# Interface changes in a minibinder against flagellar protein FlbT

The target was flagellar protein FlbT from Pseudomonadota.

Target sequence: MPLRIELKPNERLIINGALIRNGDRRSVFMIENQCKFLRESEIIFEGDADTAAKRLCVTLQLIYLADNPAEADDLFVRQANQLMEAAPSMAPYILAIQDELSARQYHRAVKRGRDLVAYERSLQAHLETAQDGPRTQEEMPEKAREE

Starting binder sequence: MSKEKRRRRFFIRLGKSALEEAEEGKDIDSALARAAMFLLYAASKPFKDKPEDLSKLKEKLKKNPGEINIEKLKKMIEELEKEEKQ

All structures and outcomes below were computed, not measured.

## 1. R34A

After R34A in binder helix 2, the candidate showed a predicted gain in affinity over the starting design. A34 still rested against target E85 but gave up arginine's salt bridge to it and hydrogen bond to target N81. N81 also lost its bond to the binder's L14 backbone, while gaining hydrogen bonds with binder S17 and E21 and packing with F38. This rearrangement may have outweighed the losses. The candidate became the template, the best design so far and the basis for further changes.

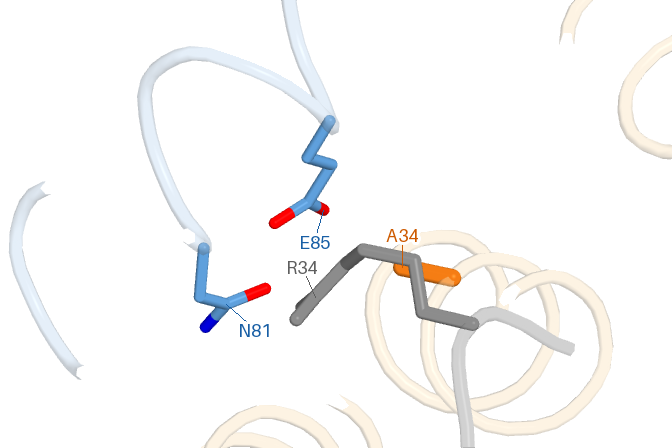
R34A beside target N81 and E85, with the old side chain gray, the new one orange and target residues blue. Dashes in these pictures mark polar contacts in a single prediction; a bond that most other predictions lack is treated as absent in the text.

## 2. F10D

The modelled interaction of the F10D variant lost much of its strength against the template. Binder F10, in helix 1, had nestled among target F76, I94, L95 and Q98; with aspartate, no reliable complex emerged. A short, charged side chain probably could not cover this largely hydrophobic patch.

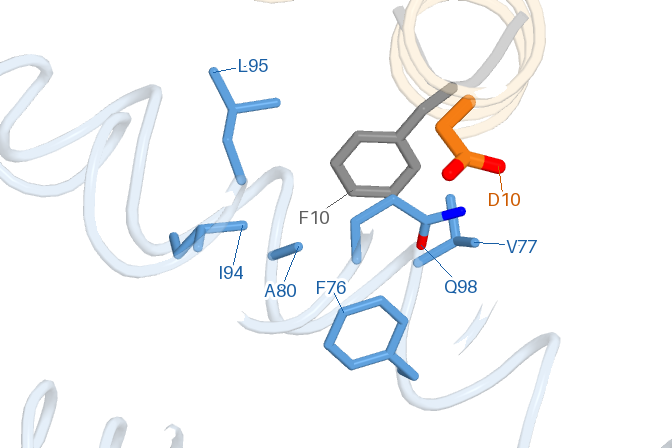
F10D overlaid on the template's pose, near target F76, I94, L95 and Q98.

## 3. L14R

With L14R, predicted binding weakened sharply. Binder L14, one helical turn from F10, had lain against target A80, N81 and M84, and the candidate could not be placed with confidence. Arginine was probably too long and polar for that site.

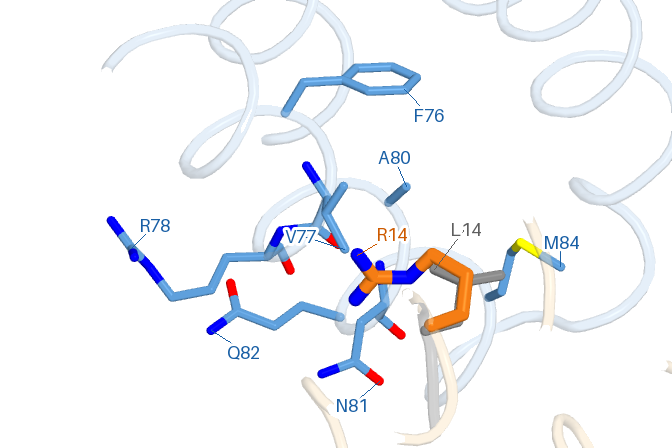
L14R overlaid on the template's pose, near target A80, N81 and M84.

## 4. F38Q

The F38Q change in binder helix 2 badly hurt predicted binding. Phenylalanine had packed against target N81 and M84, whereas glutamine only hydrogen-bonded to N81. Binder S17 and E21 lost their bonds to N81, while binder L14 regained its backbone bond and shifted its packing from target A80 to V77. The new polar contacts apparently could not replace aromatic coverage of M84.

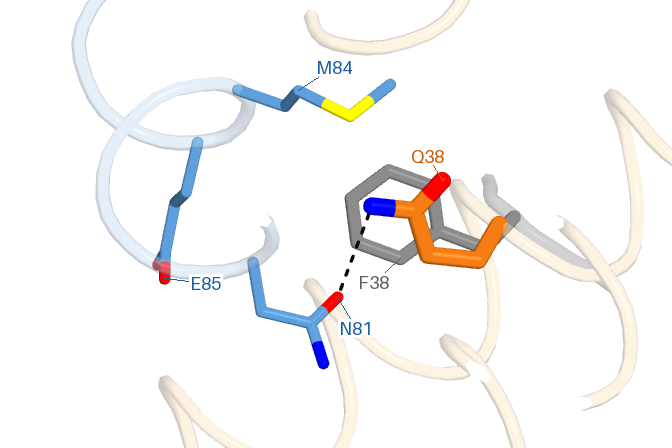
F38Q with target N81, M84 and E85.

## 5. F10L and K58P

Once F10L and K58P were introduced, the template was predicted to be by far the better binder. No dependable pose remained. Binder K58, in helix 3, had hydrogen-bonded to the backbone of target E85 and leaned on P88. Proline cannot donate that bond and may distort the helix, while leucine offers less surface to the target patch around F76. Either change could have contributed.

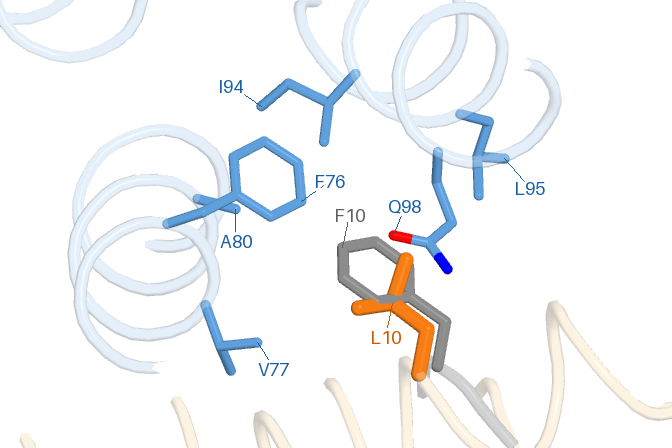
F10L overlaid on the template's pose, beside target F76, I94, L95 and Q98.

## 6. R6F and S55K

Relative to the template, R6F with S55K was predicted to strongly disfavor complex formation. Binder R6, in helix 1, had packed against and hydrogen-bonded to target S102, while binder S55, in helix 3, only grazed target P88. The candidate's placement was uncertain. Loss of the S102 bond was a plausible cause, but neither change was tested alone.

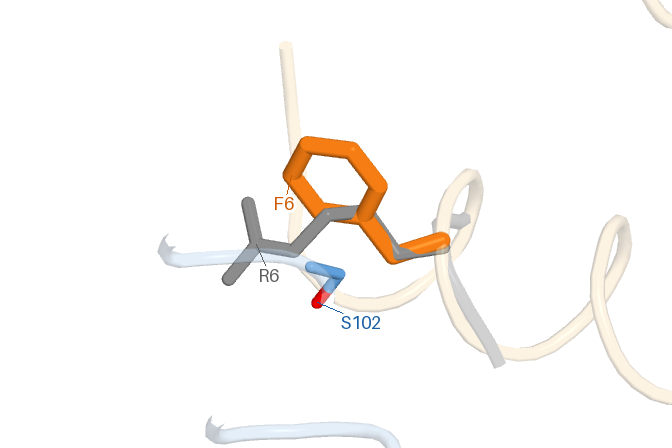
R6F overlaid on the template's pose, near target S102.

## 7. S17Q and A31N

After S17Q and A31N, the binder showed a computed gain in affinity over the template. In helix 1, binder S17 had touched and hydrogen-bonded to target N81; the longer Q17 lay against target V77 and R78 instead. In helix 2, binder A31 had brushed target E85, and N31 made no lasting contact.

Binder L14 recovered its backbone bond to target N81, while binder E21 lost both its bond to N81 and its proximity to the like-charged target E85. New packing and reduced repulsion may explain the gain, though neither change could be credited separately. Both were carried forward in the new template.

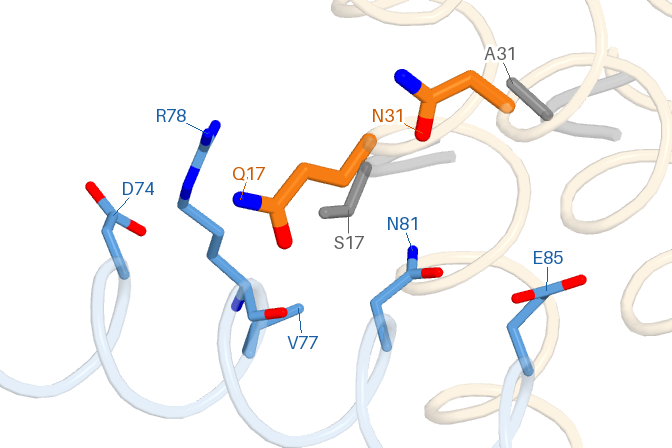
S17Q and A31N with target V77, R78, N81 and E85.

## 8. F10L

The predicted interaction of the F10L variant was far weaker than the template's. Without the ring that met target F76, I94, L95 and Q98, the binder had no convincing pose. Hydrophobicity alone therefore seemed insufficient here, and F10L may have been enough to cause the loss in candidate 5.

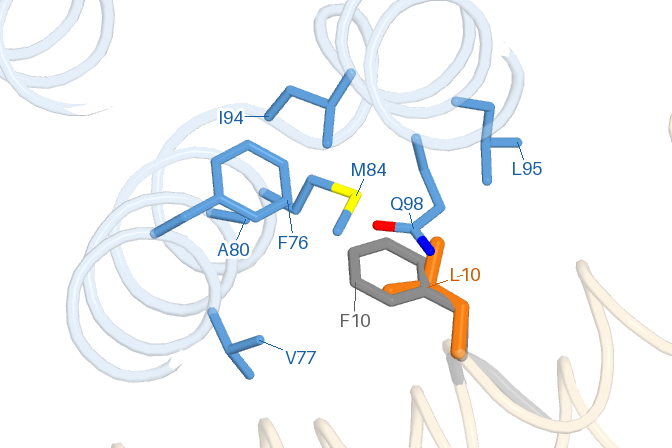
F10L overlaid on the template's pose, near target F76, M84, I94, L95 and Q98.

## 9. L14E and M37R

With L14E and M37R, modelled binding weakened greatly. Binder L14 had contacted target A80, N81 and M84, whereas binder M37, in helix 2, only skimmed target M84 and E85. No trustworthy complex was obtained. As with L14R, charge at position 14 was the likely problem, although M37R may have contributed.

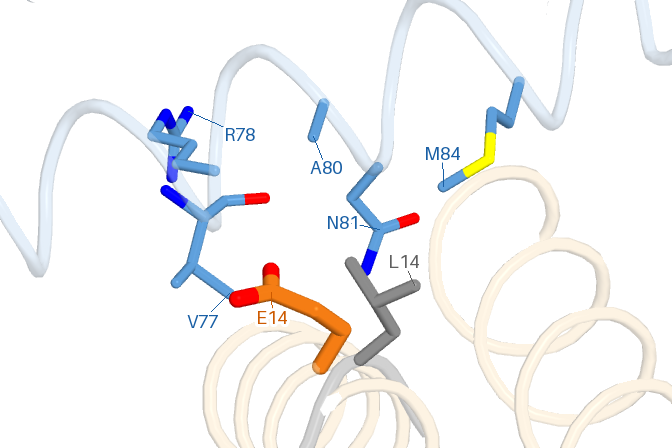
L14E overlaid on the template's pose, near target A80, N81 and M84.

## 10. D27S and P51L

The paired D27S and P51L changes hurt predicted binding. Binder loop position 27 had no stable target contact before or after. In helix 3, binder P51 had rested on target P92 and L95, whereas L51 met A91 and P92. Binder F11 and L54 gained packing against target M84 and P88, respectively, so the contacts did not readily explain the loss.

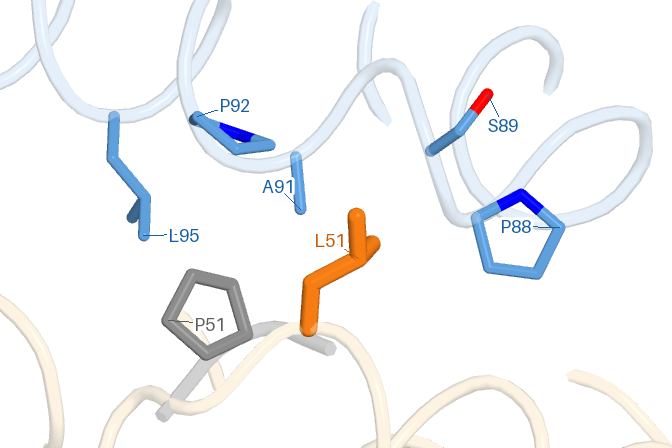
P51L with target P88, A91, P92 and L95.

## 11. K56R

With K56R in place, the candidate was predicted to roughly match the template as a binder. Neither side chain at this helix 3 position engaged the target consistently, and the positive charge was conserved. The change was not kept.

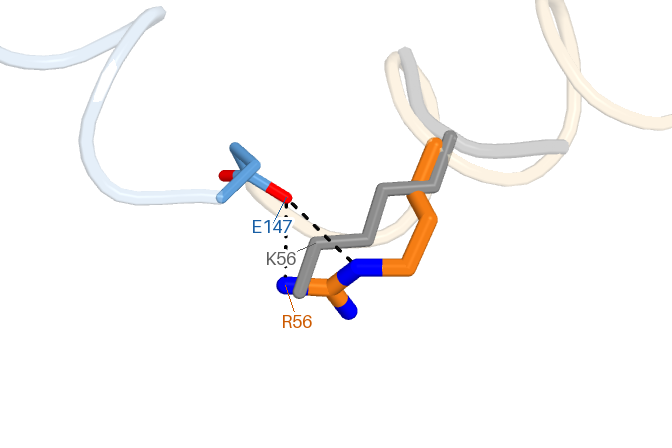
K56R with target E147.

## 12. P51G

Relative to the template, P51G seemed to leave modelled complex formation about unchanged. Glycine only brushed target A91 and L95, giving up proline's packing on P92 and L95. Binder F11, M37 and L54 newly met target M84, E85 and P88, respectively, which may have compensated. The template retained P51.

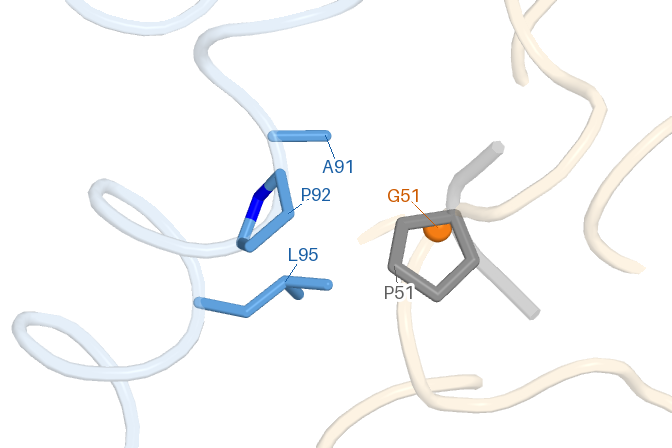
P51G with target A91, P92 and L95.

## 13. F10A

After F10A, the binder showed a large loss in predicted affinity relative to the template. Its position on the target became uncertain. A methyl group presumably could not span target F76, I94, L95 and Q98, which, together with F10D and F10L, pointed to a need for the ring's size and shape.

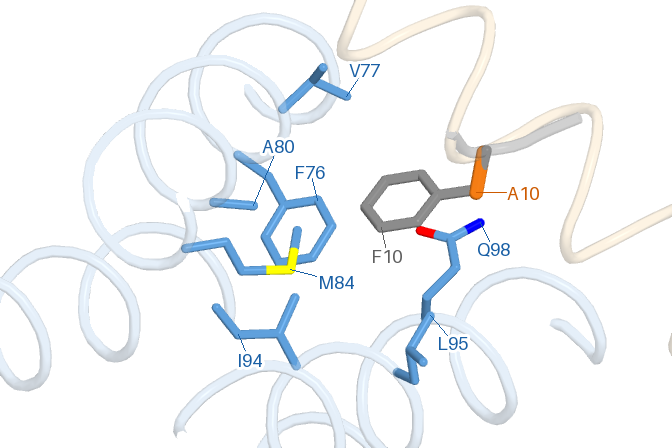
F10A overlaid on the template's pose, near target F76, I94, L95 and Q98.

## 14. K58L

The computed interaction of the K58L variant lost strength against the template. Binder K58 had hydrogen-bonded to the backbone of target E85 and A86 and packed against P88. Leucine lay against E85 and P88, but its side chain could not donate those bonds, which probably explained the decline. Binder S55 gained packing with target P88, while binder F38 lost its packing with target N81.

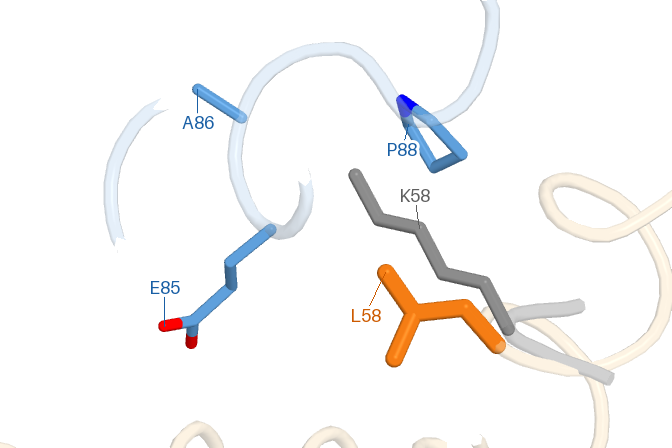
K58L with target E85, A86 and P88.

## 15. M37W and K58Q

With M37W and K58Q, predicted binding weakened severely. Binder W37 met target E85 more fully than methionine had, but binder Q58 lost the backbone bonds and only grazed target E85 and P88. Binder P51 also slipped off target L95. Glutamine may lack the reach and charge needed at position 58, though a cost from the bulky tryptophan could not be excluded.

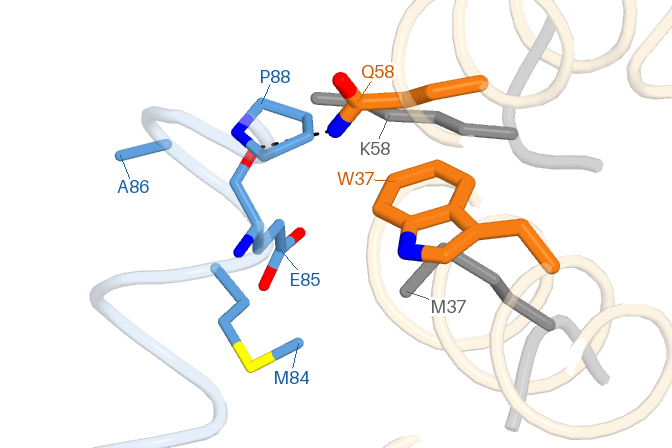
M37W and K58Q with target M84, E85, A86 and P88.

## 16. A18E

The A18E change in binder helix 1 greatly hurt modelled binding. Alanine had scarcely reached target N81; glutamate packed against it but brought a negative charge close to target E85. Binder P51 also lost target L95. Repulsion probably outweighed the added contacts, including those of binder K3, F11 and Q17 with target D99, M84 and N81, respectively.

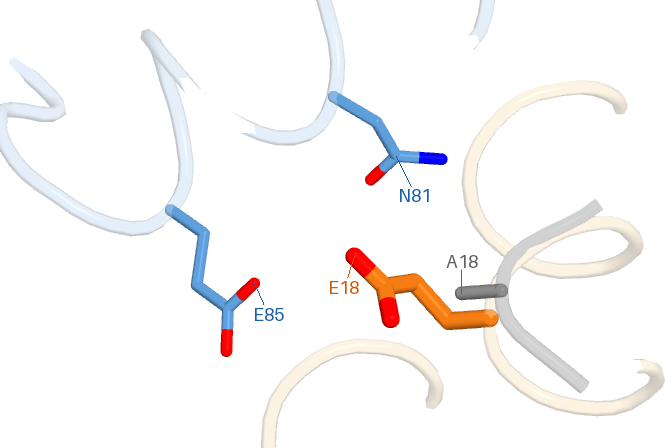
A18E with target N81 and E85.

## 17. S55I and K58L

When S55I and K58L were combined, the template remained the much better predicted binder. Binder I55, like serine, only skimmed target P88 and S89. Binder L58 packed against P88 without lysine's backbone bonds, and binder P51 lost target L95. The decline exceeded that of K58L alone, suggesting an added cost from S55I, perhaps because β-branched side chains fit awkwardly in this helix.

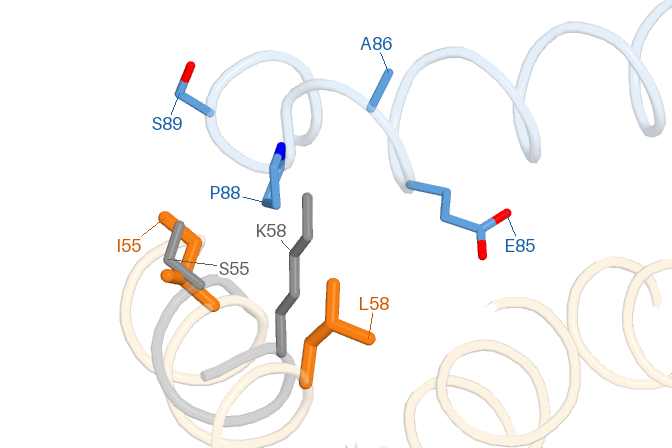
S55I and K58L with target E85, A86, P88 and S89.

## 18. K58I

Relative to the template, K58I was predicted to heavily disfavor complex formation. No reliable pose was found. Like leucine, isoleucine cannot reproduce lysine's bonds to the backbone of target E85 and A86, and its β-branched shape may explain why it fared worse.

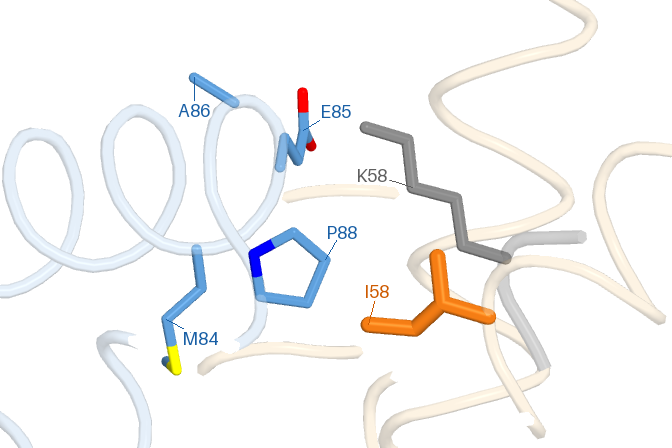
K58I overlaid on the template's pose, near target E85, A86 and P88.

## Final design and target preferences

Candidate 7, carrying S17Q, A31N and R34A, was the best overall and was predicted to bind far better than the starting design.

Final binder sequence: MSKEKRRRRFFIRLGKQALEEAEEGKDIDSNLAAAAMFLLYAASKPFKDKPEDLSKLKEKLKKNPGEINIEKLKKMIEELEKEEKQ

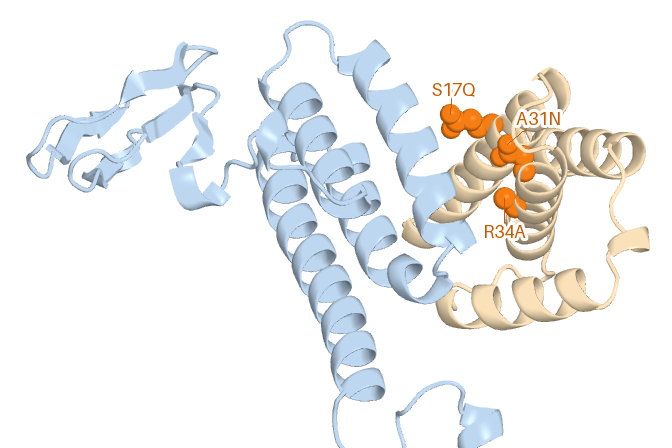
The final complex, with the target pale blue, the binder pale orange and side chains changed from the start as orange spheres.

The predictions favored a hydrophobic center on the binder: aromatic F10 against target F76, I94, L95 and Q98, aliphatic L14 against target A80, N81 and M84, and aromatic F38 over target N81 and M84. They also favored lysine at binder position 58, bonded to the backbone of target E85 and A86, a small side chain at 34, and Q17 introduced together with N31.

Around this center, the final model had salt bridges from binder K3 and R7 to target D99, binder R13 to target D73 and D74, and binder E21 to target R78, plus a hydrogen bond from binder R6 to target S102. None of these binder residues was changed alone.

On the binder, the predictions argued against shrinking F10, charging position 14, replacing F38 with a polar side chain, substituting K58, or placing an acid at position 18 near target E85.